Interviewer: The target is a ferritin-like diiron domain-containing protein from Piscirickettsiaceae.

Its sequence is: MRYQPRMQGSVMPGSAAYPSFAHTDVATTHSRILGFLGRALSLELSAGQHYLAQASLAKFRHEIPYAQAFITLANEEFQHANQITDRMVAQGALPAGSVLAPSEASHNIVEALNSCEVREIALIQLYDEAAQFCHNMGAMEDFGLFSQLLAEEQAQLNRVRGWLAEYFEQFGQSRQPTRGFV

The starting minibinder is: MSKKELQKEAIKLSELTKNIQKKSIDELEDILSKGEKLMEKIKKSGGDKILYDWANRNYESAKYAYDKKR

Folding the sequences together gives this model.
């Protein structure tokens, strides 16, 4: 993306842009990190709400072990949201109101797990981009935060994929309907 | 190829994508090759959408990591 704030004076090649190296890098880096934190907060709150919705749907379907697992995952996302908020406050910012993506309906456990997998992948990619940016810019405290969150989301994805693998293993050995293994 | 065998291949593909961010380029190329072949086999075997979509999500995790490293 080609964003050129007025204060950066146009770092575009071949333009009359005049970035002060020190001013442009510091101001741009800080603004970009806050942008990552804001995007992460929105995705984390959305994922948490989505996990709560899937937990309630699983309870409705009498899939209690999955409902409990989804509650655990929701609470983990809310803990991530708290860490992100703490970091924003430490940098002198308050979160803007987040726009939450709508939760998706699921008619069975495999649909629920698939939609959860999609959301975990999105978080992983965001944290990977943020960590890479912070590392490249020498913002090592924020690099540490995003790297930790990346590792935790990868562990969550591994759990969701593990449950998908269990579903397919049981389905391949059994002619049970699409209700899954509960 | 039977549905049972395709499911086992998808499970193996998913195991290969664990901690995808730490995989080497060679490992990622192997995962991408296996994922493409698996998805083609699933299409030829009647197009189980749920299994196909799962294989594709694992494939795309590897594709993302590969594109970042190459």
């Amino acid at each position: 993306m080609r964003y050129q704030p007025r204060m950066q004076g146009s770092v575009m090649p071949g333009s009359a842009a005049y970035p002060s190296f020190a001013h442009t890098d510091v101001a741009t880096t800080h603004s970009r990190i806050l942008g990552f934190l804001g995007r992460a907060l929105s995705l984390e709150l959305s994922a948490g709400q989505h996990y709560l919705a899937q937990a309630s749907l699983a309870k409705f379907r009498h899939e209690i072990p999955y409902a409990q697992a989804f509650i655990t995952l929701a609470n983990e996302e809310f803990q991530h949201a708290n860490q992100i908020t703490d970091r924003m406050v430490a940098q002198g910012a308050l979160p803007a109101g987040s726009v939450l993506a709508p939760s998706e309906a699921s008619h069975n456990i495999v649909e629920a797990l698939n939609s959860c997998e999609v959301r975990e992948i999105a978080l992983i990619q965001l944290y990977d981009e943020a960590a890479q940016f912070c590392h490249n810019m020498g913002a090592m405290e924020d690099f540490g935060l995003f790297s930790q969150l990346l590792a935790e989301e990868q562990a969550q994805l591994n759990r969701v994929r593990g449950w998908l693998a269990e579903y397919f293993e049981q389905f391949g050995q059994s002619r049970q309907p699409t209700r899954g293994f509960v | 190829m039977s549905k049972k065998e395709l499911q086992k291949e998808a499970i193996k593909l998913s195991e290969l994508t664990k901690n995808i961010q730490k995989k080497s380029i060679d490992e990622l190329e192997d995962i991408l090759s296996k994922g493409e072949k698996l998805m083609e086999k699933i299409k030829k075997s009647g197009g189980d959408k749920i299994l196909y979509d799962w294989a594709n999500r694992n494939y795309e995790s590897a594709k993302y990591a590969y594109d970042k490293k190459r």

Designer: Every structure and binding outcome here comes from prediction rather than measurement.

Interviewer: The binder's Tyr64, on helix 3, lies against the target's Gln125 and Asp128, hydrogen-bonding to Asp128 and the Gln125 backbone. Does Tyr64Leu raise, lower or preserve binding?

Designer: It lowers predicted binding sharply, so the starting design remains the reference. The variant has no reliable pose to inspect, but leucine lacks both the ring and the hydroxyl, which probably costs packing and hydrogen bonds together.

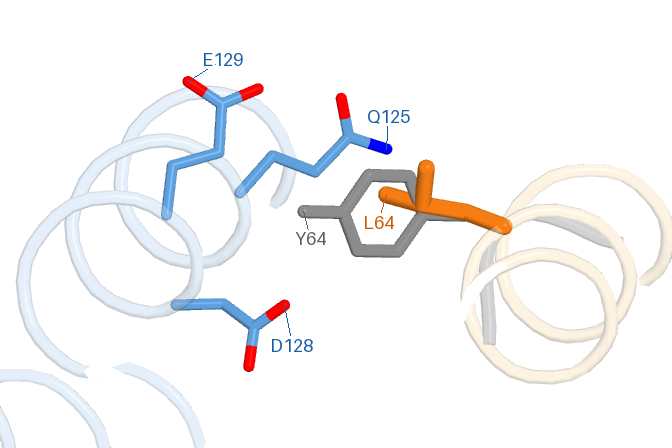
Tyr64Leu overlaid on the reference pose, with the old side chain gray, the new one orange, and target Gln125, Asp128 and Glu129 blue. In every panel, a dashed line is a polar contact in that particular model; only those that persist from model to model count as bonds in the text.

Interviewer: Leu51, on the same binder helix, rests against the target's Phe168. I'm curious whether Leu51Ala leaves the target bound more firmly.

Designer: No, far less firmly in the prediction, and the binder's placement becomes uncertain. Alanine is probably too short to maintain the hydrophobic contact with that aromatic ring.

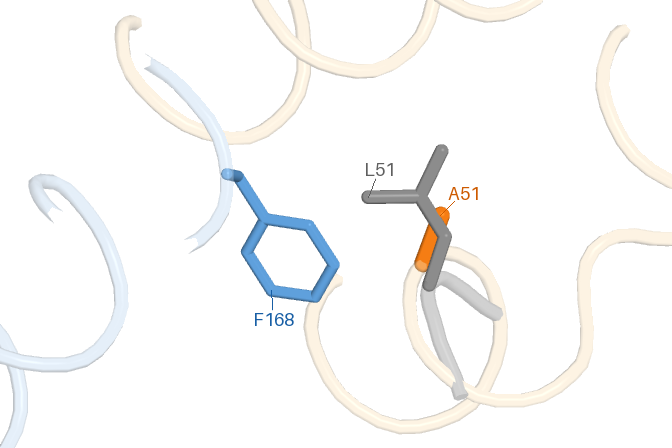
Leu51Ala overlaid on the reference pose, beside target Phe168.

Interviewer: On binder helix 1, Gln7 touches the target's Phe168 and hydrogen-bonds to its Gly172 backbone. True or false: Gln7Met would outperform the reference.

Designer: False, it is predicted to underperform by a wide margin. Methionine settles against target Phe171 instead. Elsewhere, binder Lys4 meets target Gly172, and binder Asn19 hydrogen-bonds to target Asn158. Those gains apparently cannot replace an amide that both bonds to the backbone and touches Phe168.

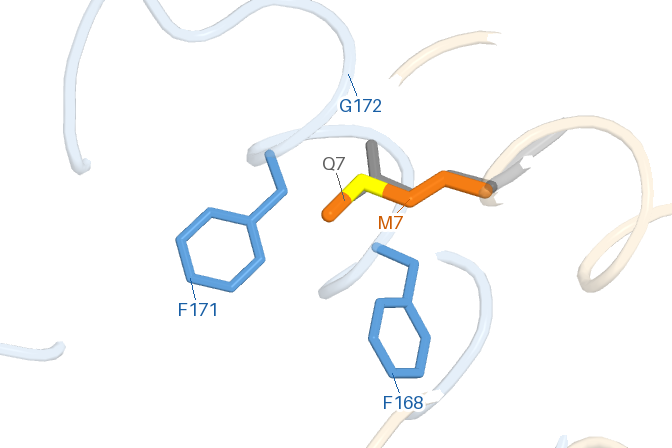
Gln7Met with target Phe168, Phe171 and Gly172.

Interviewer: Lys68, near the end of binder helix 3, forms a salt bridge with the target's Asp128. Does Lys68Gly improve recognition?

Designer: No, predicted recognition worsens greatly, and no dependable pose emerges. Glycine removes the positive charge and tends to loosen helices, so either effect could contribute.

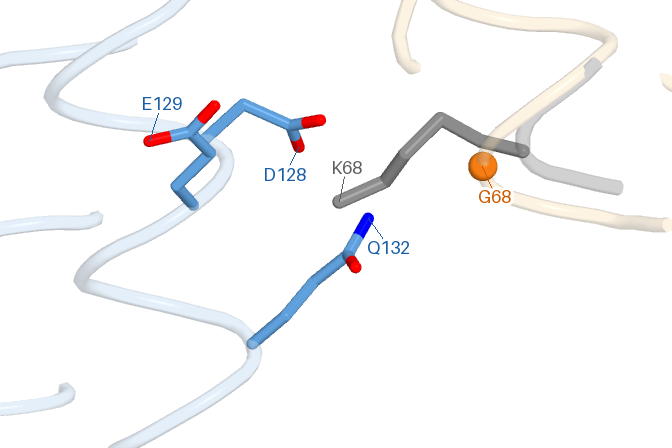
Lys68Gly with target Asp128, Glu129 and Gln132.

Interviewer: Ile11, on binder helix 1, nestles against the target's Ala165, Phe168 and Glu169. Does Ile11Phe raise, lower or preserve binding?

Designer: It lowers computed binding substantially. The pose is too uncertain to assign contacts, but the larger, rigid ring may not fit where isoleucine sits.

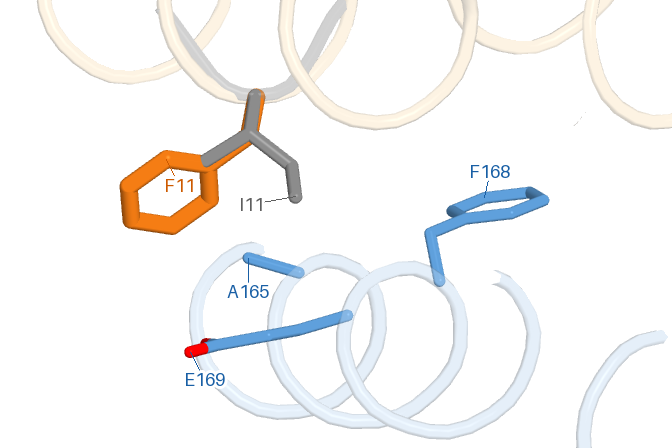
Ile11Phe overlaid on the reference pose, with target Ala165, Phe168 and Glu169.

Interviewer: Back to binder Lys68 and its salt bridge to target Asp128. Does Lys68Arg leave the target held more firmly?

Designer: Yes, more firmly as modelled, and this variant becomes the reference. Arginine keeps the salt bridge and adds hydrogen bonds to the target's Gln132 and Asp128 backbone. Binder Gln21 also gains contact with target Leu150, while binder Ile50 loses target Val110. The likely advantage is arginine's guanidinium group, which retains the charge while donating hydrogen bonds in several directions.

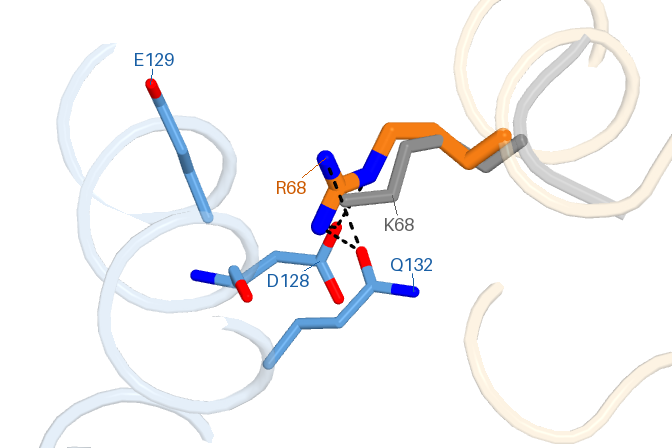
Lys68Arg with target Asp128, Glu129 and Gln132.

Interviewer: Ser14, on binder helix 1, only grazes the target's Arg161. True or false: Ser14His would outperform the reference.

Designer: False, it is expected to bind far more weakly, and it cannot be placed with confidence. In the reference, binder Thr17, Arg57, Asn58 and Ser61 all hydrogen-bond to target Arg161. A bulky ring next door may disturb that network.

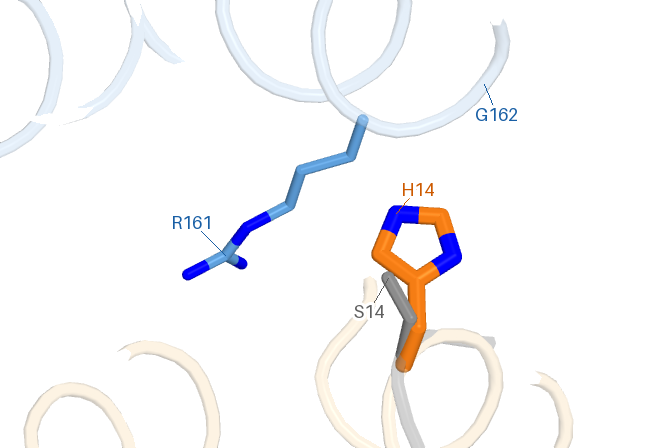
Ser14His with target Arg161 and Gly162.

Interviewer: Binder Tyr64 still has its packing and hydrogen bonds with target Gln125 and Asp128. Does Tyr64Trp confer better recognition?

Designer: No, modelled recognition worsens. Tryptophan still lies against both residues but hydrogen-bonds to neither. Binder Ile50 regains target Val110, while target Arg161 loses its bond to the binder's Arg57 backbone and its packing with binder Asn58. Together with the leucine result, this suggests that hydrophobic bulk alone is insufficient and tyrosine's hydroxyl matters.

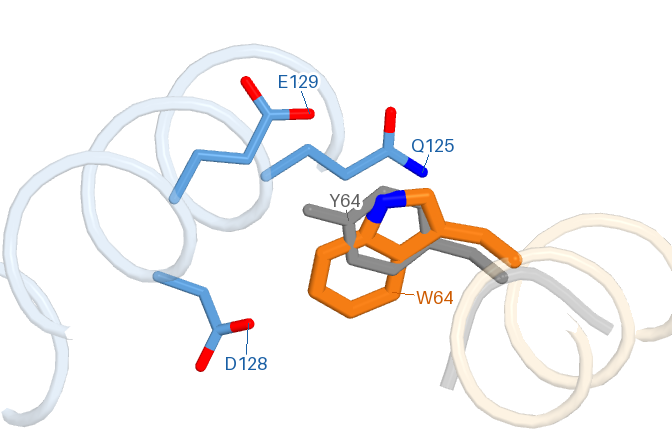
Tyr64Trp with target Gln125, Asp128 and Glu129.

Interviewer: In the current reference, binder Gln7 bonds to the target's Gly172 backbone but no longer rests on Phe168. Does Gln7Asn raise, lower or preserve binding?

Designer: It raises predicted binding, so Gln7Asn+Lys68Arg becomes the reference. Asparagine sits against target Phe168 and hydrogen-bonds to that residue's backbone instead. It keeps the amide that methionine lacks, and being one carbon shorter than glutamine seems to position that group better.

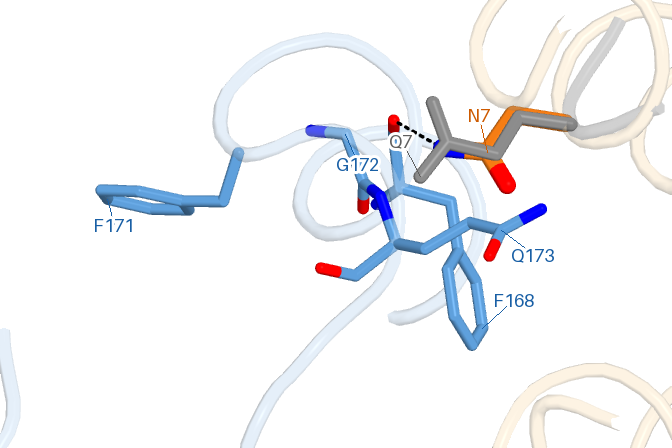
Gln7Asn with target Phe168, Phe171, Gly172 and Gln173.

Interviewer: Binder Ile11 still contacts target Ala165, Phe168 and Glu169. I wonder whether Ile11Val gives a firmer hold.

Designer: No, the predicted hold is about as firm, and the reference keeps isoleucine. Valine retains target Ala165 and Glu169 but no longer reaches Phe168. That loss may be tolerable because other binder residues also cover the ring.

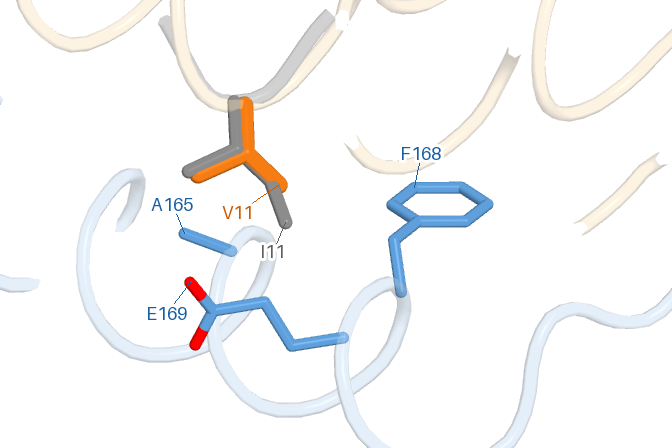
Ile11Val with target Ala165, Phe168 and Glu169.

Interviewer: Binder Arg68 forms a salt bridge with target Asp128, bonds to its backbone and to Gln132, and leans on Glu129. True or false: Arg68Trp would outperform the reference.

Designer: False, its computed binding falls far short. Tryptophan touches target Glu129 and Gln132 and still hydrogen-bonds to Gln132, but the links to Asp128 disappear. Binder Tyr64 loses its hold on Asp128 too. As with glycine, the missing positive charge is a likely cause.

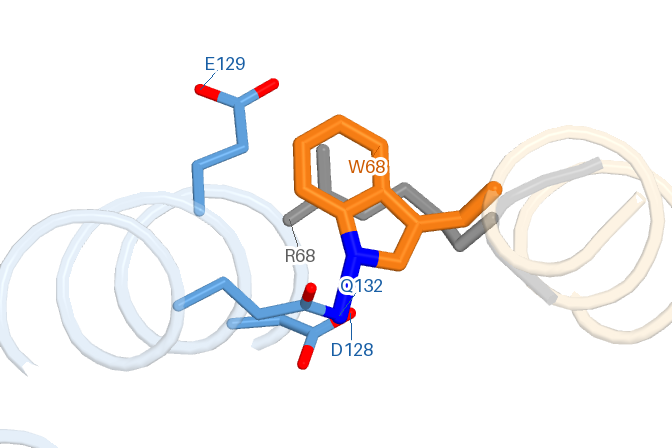
Arg68Trp with target Asp128, Glu129 and Gln132.

Interviewer: Asp48 sits in a binder loop and makes no lasting contact with the target. Does Asp48Val improve recognition?

Designer: No, recognition is predicted to worsen. Valine makes no consistent contact either, so the interface doesn't explain the result. Aspartate often stabilizes turns and helix starts, and it might do so here.

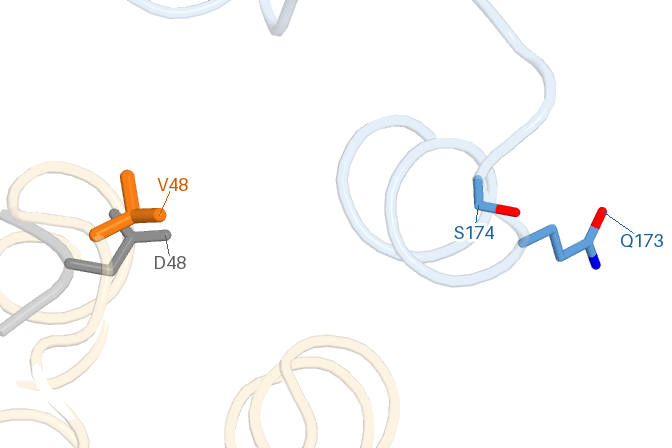
Asp48Val with target Gln173 and Ser174.

Interviewer: Returning to binder Ile11, against target Ala165, Phe168 and Glu169, does Ile11His raise, lower or preserve binding?

Designer: It lowers predicted binding steeply. Histidine keeps target Ala165 and hydrogen-bonds to Glu169, but loses Phe168. The binder's Arg57 backbone also loses its bond to target Arg161, and binder Tyr64 its packing with target Asp128. Since valine gives up Phe168 with little effect, the likelier problem is the ring's shape or polarity unsettling the wider interface.

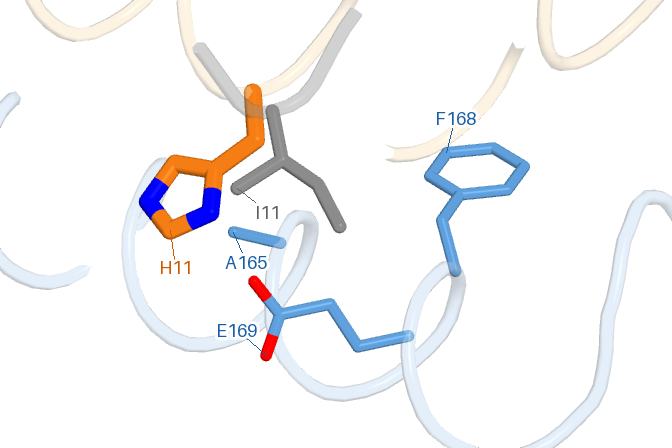
Ile11His with target Ala165, Phe168 and Glu169.

Interviewer: Lys18, in a binder loop, just brushes the target's Asn158. Would Lys18Val leave the target more firmly bound?

Designer: No, less firmly according to the prediction. Valine makes similarly glancing contact, so the contacts offer no explanation. A branched hydrophobic residue may simply suit this loop less well.

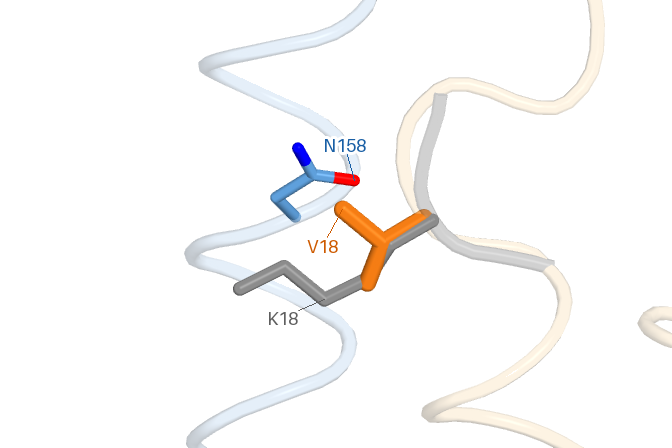
Lys18Val with target Asn158.

Interviewer: Ile50, on binder helix 3, lies against the target's Phe168. True or false: Ile50Val would outperform the reference.

Designer: False, the two roughly tie in predicted binding, so isoleucine stays. Valine still reaches target Phe168, suggesting that the extra carbon contributes little.

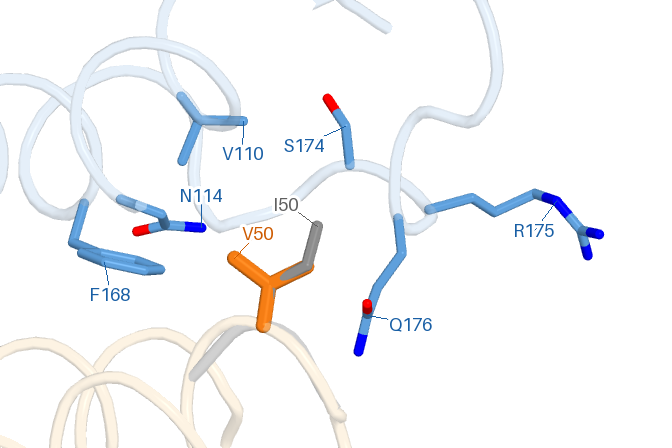
Ile50Val with target Val110, Asn114, Phe168, Ser174, Arg175 and Gln176.

Interviewer: Which design comes out best overall?

Designer: Gln7Asn+Lys68Arg, which has a confidently modelled interface and is predicted to bind far better than the starting design.

Its sequence is: MSKKELNKEAIKLSELTKNIQKKSIDELEDILSKGEKLMEKIKKSGGDKILYDWANRNYESAKYAYDRKR

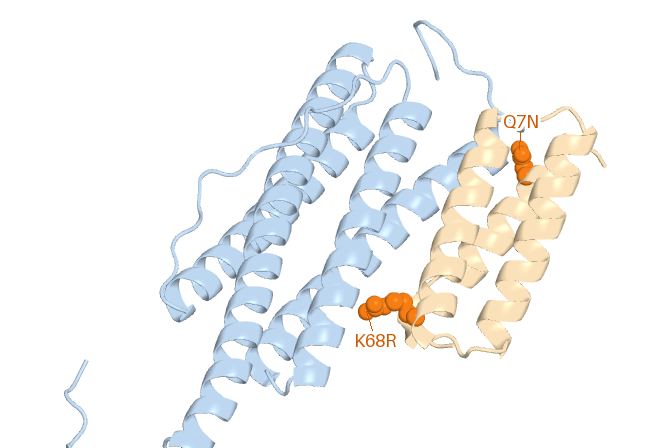
The whole Gln7Asn+Lys68Arg complex, with the target pale blue, the binder pale orange and the mutated side chains as orange spheres.

Interviewer: What does this target want from a binder?

Designer: The predictions favor matching three neighboring patches. Around target Ala165 and Phe168, they favor close hydrophobic packing from binder Ile11, Ile50, Leu51 and Trp54, with a short amide at position 7 to reach the target backbone. Valine is tolerated at either 11 or 50.

In the middle, target Arg161 takes hydrogen bonds from binder Thr17, Asn58, Ser61 and the Arg57 backbone, while binder Trp54 and Arg57 engage target Glu117. No variant changes those binder residues, so their importance is inferred from the modelled structure alone.

Around target Asp128, the predictions favor tyrosine at binder position 64, for both packing and hydrogen bonding, and a positive charge at 68, preferably arginine.

They disfavor methionine at binder position 7, phenylalanine or histidine at 11, histidine at 14, trimming Leu51 to alanine, and losing the hydroxyl at 64 or the charge at 68. They also disfavor valine at loop positions 18 and 48, so a residue with little target contact is not necessarily free to change.